# Side-chain replacements in a minibinder against PgrR

The target is the HTH-type transcriptional regulator PgrR.

Target sequence: MKNTNLNDVAVFVQVAQAKGFRAAADNLNLGAGSVSEAIQRLESQLGVRLIERTTRKMSLTSAGEMLYQRTLPSLTSLKNALNELGDSQDAVTGTLRLSAPRSSSPFFLDDVIAHYARLYPSVLVEVMYDDTRVDLVTSGVDAAIRSQTLIEQETHAVEIGPALDMVLVASPDYLERHGTPEKPSELTDHDGIRFGFGRADRLAPWTFKQGRKSPYDVTPRARMVVNDIVSMIKFSSAGLGLAYVYRKPAEPYIARKELVTLFDKQVPQLPRYTINYLTKRHMPARLRAFIDLAKSSSSDIPD

Starting binder sequence: PTPEERILMFILEALLQVMRKYVRKGIFDMFKTESQIRSMGIVLNRMLSLAKELGDEDKIREVQQFQRELEAARRKLRAQ

Predicted starting complex, target first:
């Protein structure tokens, strides 16, 4: 079987690039002990120390810096040559594995996925709609859709989908029974159907903004806590309280006058979703095709 | 050997082990474009430079054999 020498070098290169054992272990989906063991094997084989073990931060020895500088070009050249061989598989096939927040589903992502699936019937699409953070290295997904961008070393993030328009809605029946608030500050006296992230103390805020002033939050009474946007809209249409949701999934209810909007000019847009992935170079054709499609706004999707 | 020489010897041997495996698997015959040939040529040129820096005549000859095999694959590609 393969000699593990190049694997240990790859671990060392990751430690040097991430500037820490823990970060490298996370990127490689290894335990910190396994990373340390790989470095120790490499040091023993070379007969030199590669990493200074101070109490503050990791640094390379002069031998470690030399190994890094002399190894990186050779590893990069080898990876490029081998990845180009993989690119000979230009057909858009295989299994596309995505992770995404549940809220993205009814907002825009289902439409993008449906369009993709019609264009590329040879691809099996697996999507996990889950609000927990997914580690791109360990999860086996090709990409993760996220509402905020955290660009880690060796990852890329691209904005996808339309602007995130939020809306505050209530049924006419609710407003008739409880009164119509005239400003966001009055919402503290109203019933809210809140979005929860798995615990009651992790609720999505109701954020408002007036003009160029700083955004502020208003907290209604939490009459219900739900982890699903579609259900929140349905409960609000049933007269159970106000809901602060994405506009797009609420639009059919607004059009049918089952819901009305409040404070539209004070509900700010949120940053677009991003799609996050590990490598730009030699990307699988199935992922490249999906990203290209997703970069179009949902209103521009043909067919 | 100096620490520098040990590092260079280690890098070259690691690259040789990978290259021996891929040549045995027929990787060079799988290339479909000049770009793929050129990219592998860059790898072999780096290996040759390391072997020459170390003065290791056996490894120089081994890398040169891989270069000849890559050139043969290039000629097969151009014949299509």

All structures and binding outcomes here come from computed models of the complex, not from measurement.

## R38D

The R38D variant ranks about level with the starting design, which remains the parent sequence. Neither arginine nor aspartate keeps a steady contact with the target from this site on the binder's second helix, which probably explains why reversing the charge matters so little.

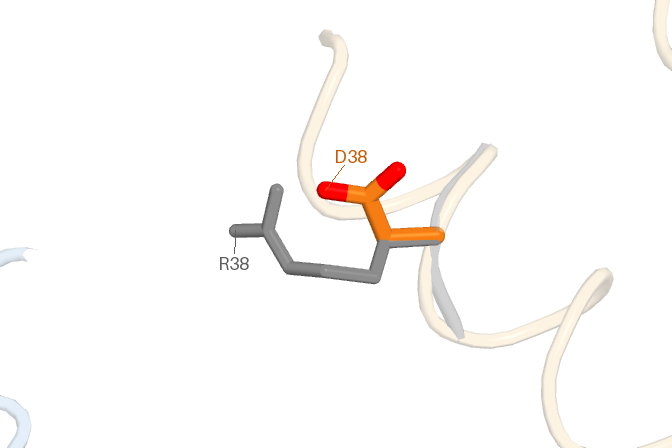
R38D, with the old side chain gray and the new one orange; target residues, blue in close-ups, are too distant to be drawn here. Here and below, any dashes link polar atoms that lie close in one sampled model; the description keeps to bonds found in a majority of the models.

## Q17V

Predicted affinity is essentially unchanged by Q17V, and the replacement is not kept. On the binder's first helix, Gln17 hydrogen-bonds to target Asn3, whereas valine has no polar group and only grazes target Thr4. The bond to Asn3 appears dispensable, although contacts also change elsewhere.

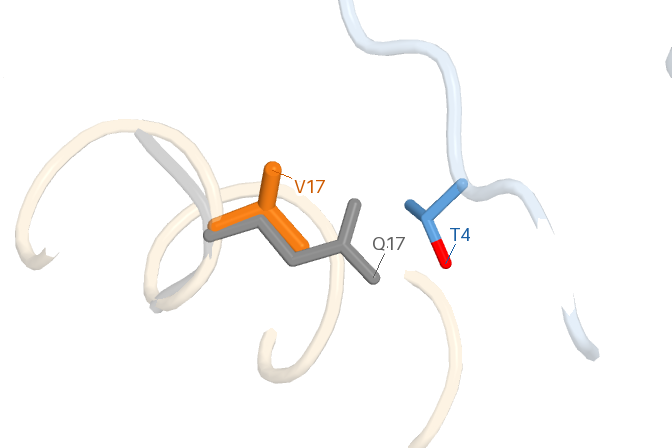
Q17V beside target Thr4.

## I7W

I7W gives a poorer predicted binder and is dropped. Ile7, on the binder's first helix, sits against a hydrophobic patch formed by target Ala63, Met66 and Leu67. The variant cannot be placed reliably on the target, so its contacts are unknown. The indole ring may be too bulky for this patch.

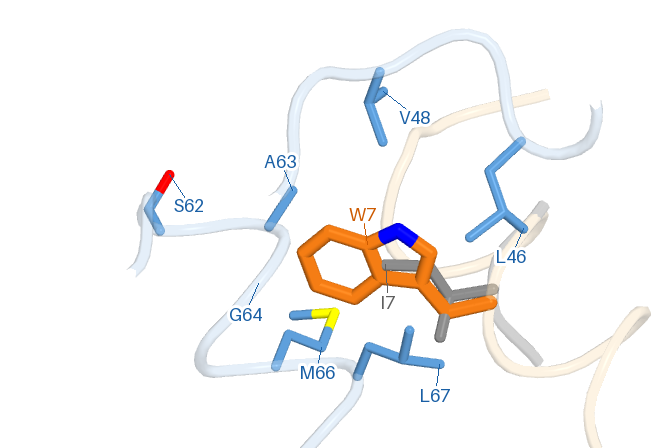
I7W laid onto the parent's pose, among target residues including Leu46, Val48, Ala63, Met66 and Leu67.

## R6I

With R6I the ranking hardly moves, and the parent sequence stands. Arg6, on the binder's first helix, donates a hydrogen bond to the backbone of target Leu46, while isoleucine merely brushes that residue. Either the bond contributes little, or new polar contacts from the second helix to target Asp142 and Arg286 offset its loss.

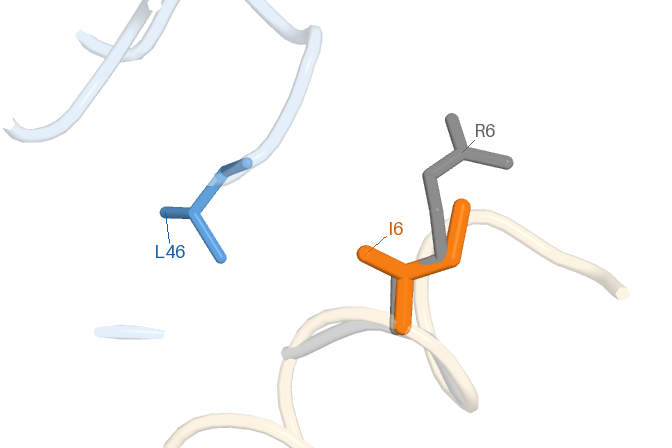
R6I next to target Leu46.

## E53K

The E53K variant underperforms in silico and is set aside. Glu53, on the binder's second helix, forms a salt bridge with target Arg70. Lysine puts a positive charge beside that same arginine, and trading attraction for repulsion is the likely cost. The hydrogen bond between binder Ser35 and target Glu84 also disappears.

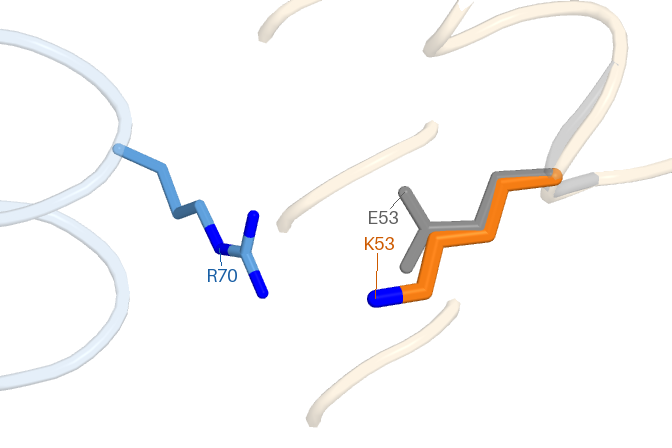
E53K and target Arg70.

## I7Y

Predicted affinity decreases with I7Y, so isoleucine stays. Tyrosine still meets target Ala63 and Met66 and reaches Val48, but loses Leu67, and new contacts elsewhere do not make up the difference. Together with the tryptophan result, this suggests that the patch suits a compact aliphatic side chain better than a large aromatic one.

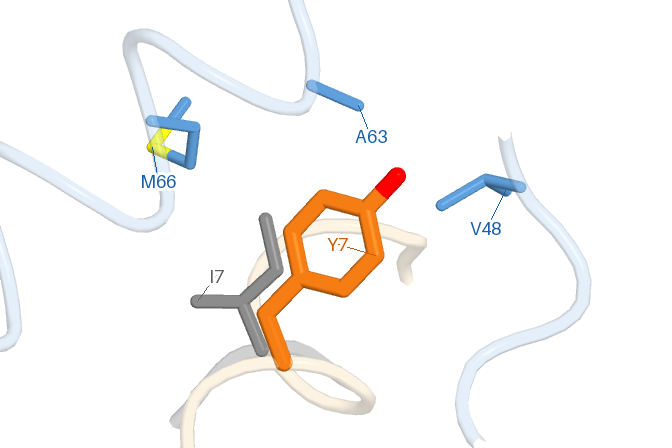
I7Y with target Val48, Ala63 and Met66.

## S35R

S35R performs much like the parent sequence in silico and is not carried forward. Ser35, near the start of the binder's second helix, hydrogen-bonds to target Glu84. Arginine rests against that glutamate without forming a salt bridge, so placing an opposite charge nearby seems to add little.

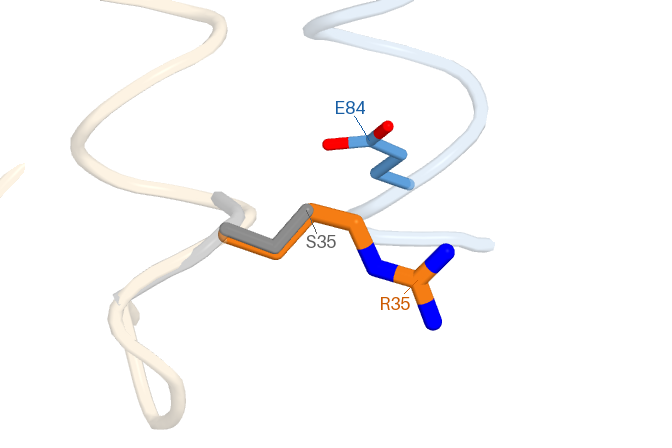
S35R alongside target Glu84.

## S39Q

The S39Q variant is a far better predicted binder and becomes the parent sequence. On the binder's second helix, Ser39 touches target Ala81 and hydrogen-bonds to Glu84. The longer glutamine lies along target Ser77, Asn80 and Ala81 and bonds to Ser77 instead.

Other contacts adjust too. Binder Phe31 now meets target Ala81, and binder Gln36 moves its hydrogen bond from the backbone of Glu84 to that of Ala81. The first helix gains a contact with target Leu6 while losing others with Arg70 and Leu78. The gain plausibly comes from glutamine's reach, which combines hydrogen bonding with broader packing against the target helix.

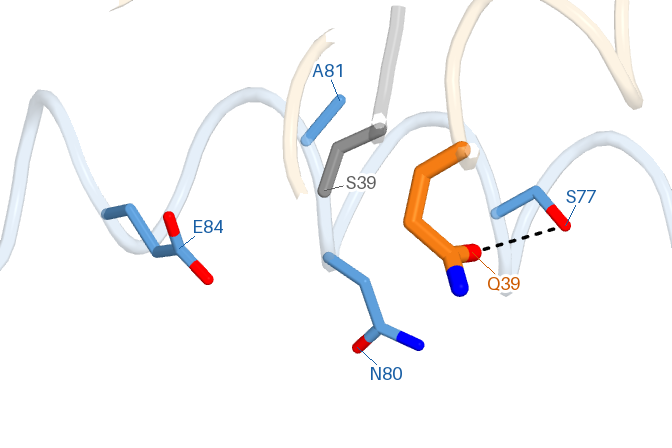
S39Q with target Ser77, Asn80, Ala81 and Glu84.

## E4A

E4A leaves predicted affinity about where it is, and the parent sequence keeps its glutamate. Both side chains touch target Met66 from the start of the binder's first helix, so this contact seems to need neither length nor charge.

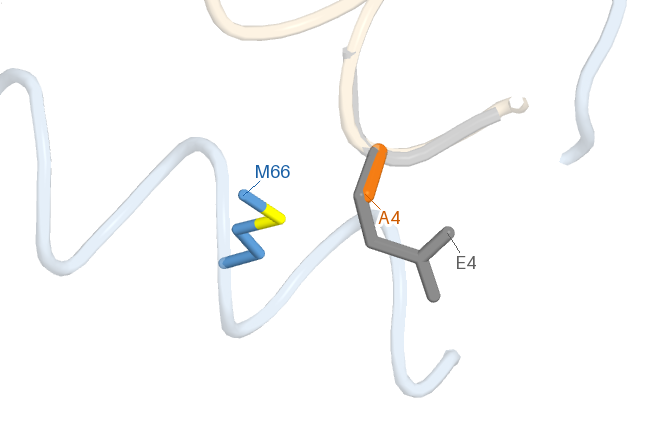
E4A beside target Met66.

## F10Y

F10Y outperforms the parent sequence in silico and is carried forward with S39Q. Phe10, on the binder's first helix, nestles among target Val9, Leu42, Gln45 and Leu46. Tyrosine preserves these contacts, extends to Met1 and Thr4, and hydrogen-bonds to Gln45 and the backbone of Asn5. Binder Glu13 and Gln17 also engage target Thr4. The hydroxyl probably helps by securing the polar rim of a pocket whose hydrophobic part the ring already fills.

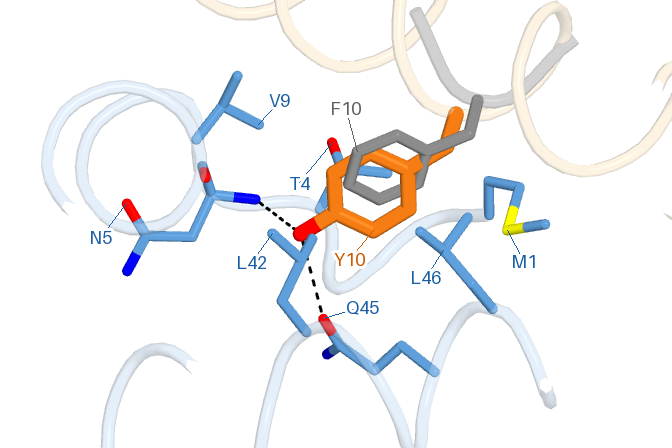
F10Y among target Met1, Thr4, Asn5, Val9, Leu42, Gln45 and Leu46.

## Y10V

Predicted affinity decreases sharply with Y10V, which is discarded. Of tyrosine's partners on the target, valine retains only Leu46. The hydrogen bonds vanish, and binder Glu13 and Gln17 let go of target Thr4. Hydrophobic character alone appears insufficient when the side chain is too short to span the pocket.

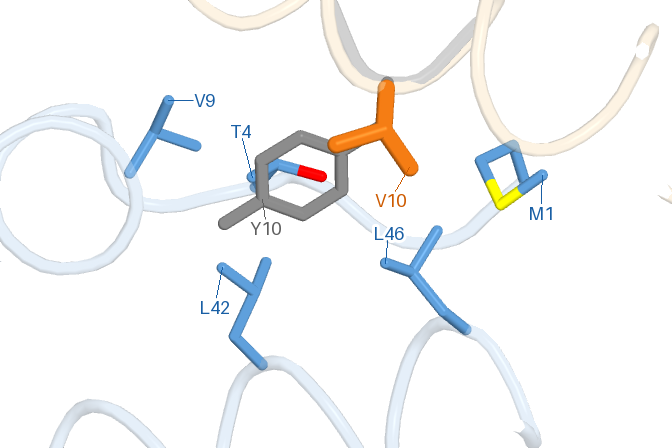
Y10V with target Met1, Thr4, Val9, Leu42 and Leu46.

## Y10S

The Y10S variant ranks far worse than the parent sequence, so tyrosine stays. Serine makes only glancing contact with target Thr4 and Leu46, and the binder shifts on the target, its Gln17 bonding to target Asn3 in place of Thr4. A hydroxyl seems of little use without the ring that fills the pocket and carries it to its partners.

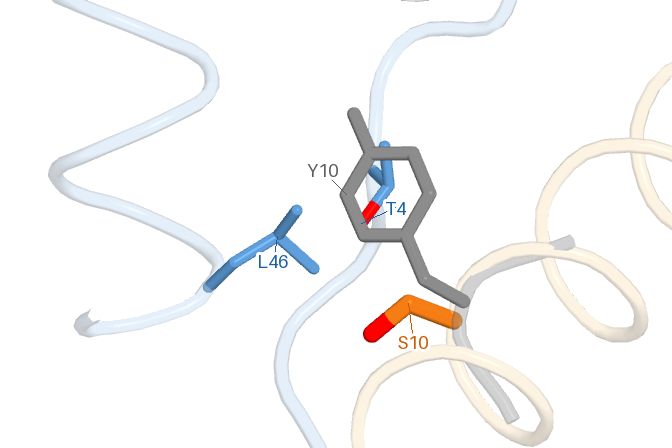
Y10S near target Thr4 and Leu46.

## S35Y

Predicted affinity increases with S35Y, making S39Q+F10Y+S35Y the parent sequence. Before this replacement, binder Ser35 no longer has a steady partner on the target. Tyrosine lies against target Asn80 and hydrogen-bonds to it, and binder Gln39, one helical turn away, gains a bond to the same residue. This small polar network around the asparagine's amide is a likely source of the improvement.

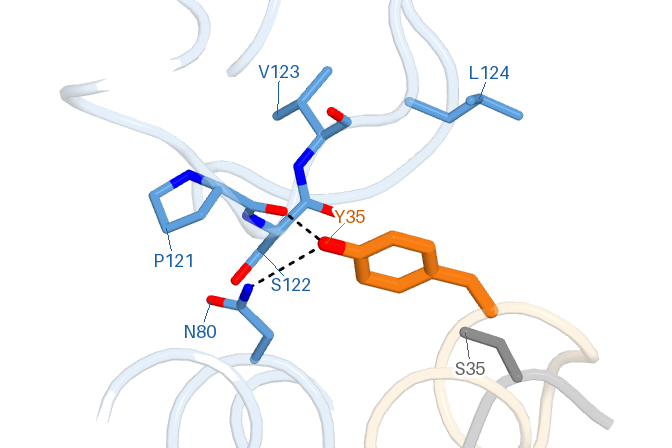
S35Y with target Asn80 and the stretch from Pro121 to Leu124.

## R6H

R6H makes no appreciable difference to the ranking and is not adopted. Histidine gives up arginine's hydrogen bond to the backbone of target Leu46 and instead leans against Met1 and Leu46. As with isoleucine, the result suggests that binder position 6 tolerates quite different chemistry.

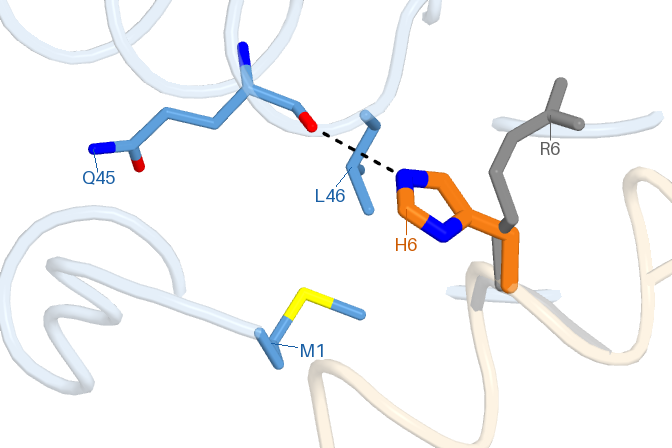
R6H beside target Met1, Gln45 and Leu46.

## T33Y

The T33Y variant is a comparable predicted binder, and the parent sequence is retained. Thr33, in the loop between the binder's helices, only skims target Glu84. Tyrosine reaches target Gln89, His282, Met283 and Pro284, but binder Tyr35 loses its hydrogen bond to target Asn80, and binder Gln36 its contact with Glu84. The gains and losses may cancel.

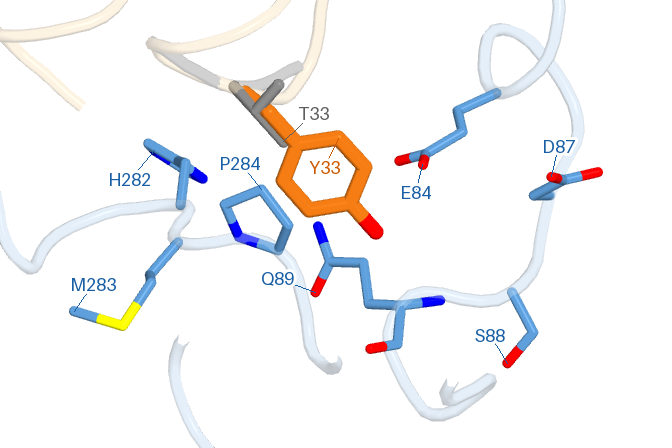
T33Y with target residues including Glu84, Gln89, His282, Met283 and Pro284.

## Y10K

Y10K underperforms by a wide margin in silico and is rejected. Lysine reaches target Leu42 and Leu46 and still hydrogen-bonds to Gln45, but it loses Met1, Thr4, Val9 and the bond to the Asn5 backbone. Binder Glu13, Ala14 and Gln17 also lose contacts near the target's N terminus. A flexible, charged chain is apparently no substitute for a broad ring in this largely hydrophobic pocket.

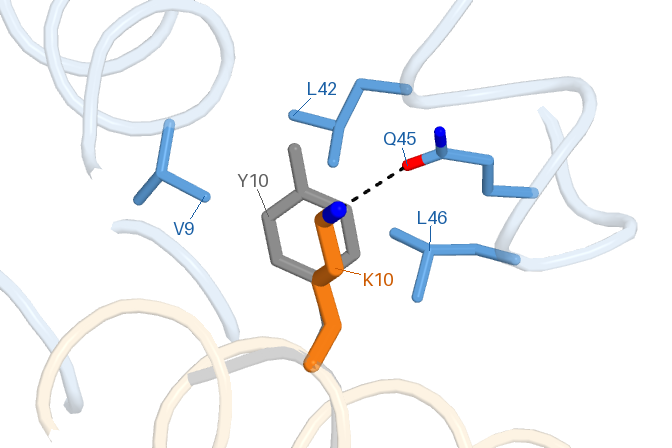
Y10K among target Val9, Leu42, Gln45 and Leu46.

## F10Y+S35Y+S39Q

The best design overall carries F10Y+S35Y+S39Q. It ranks far better than the starting design, and its interface is predicted with confidence.

Final binder sequence: PTPEERILMYILEALLQVMRKYVRKGIFDMFKTEYQIRQMGIVLNRMLSLAKELGDEDKIREVQQFQRELEAARRKLRAQ

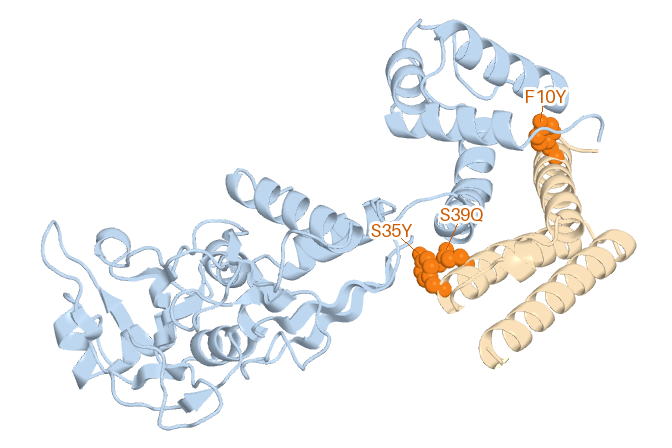
The whole final complex, with the target pale blue, the binder pale orange and the side chains that differ from the start as orange spheres.

On the binder's first helix, the predictions favor tyrosine at position 10, where it covers target Val9, Leu42 and Leu46 while bonding to Gln45 and the Asn5 backbone. At position 7 they favor isoleucine, set against target Ala63 and Leu67. Binder Ile11, Leu15, Val18 and Tyr22 extend this hydrophobic face in the model, though no variant tests them.

On the second helix, the predictions favor neutral side chains long enough to both pack and hydrogen-bond. Glutamine at 39 engages target Ser77, Asn80 and Ala81 and brings the largest predicted gain, while tyrosine at 35 shares Asn80 with it. Glutamate at 53 supplies a negative charge opposite target Arg70.

Binder positions 4, 6, 17, 33 and 38 accept the replacements tried without clear benefit, even when contacts are added. The choices to avoid, according to the predictions, are large aromatics at 7, a positive charge at 53 and, above all, small or positively charged side chains in place of the ring at 10.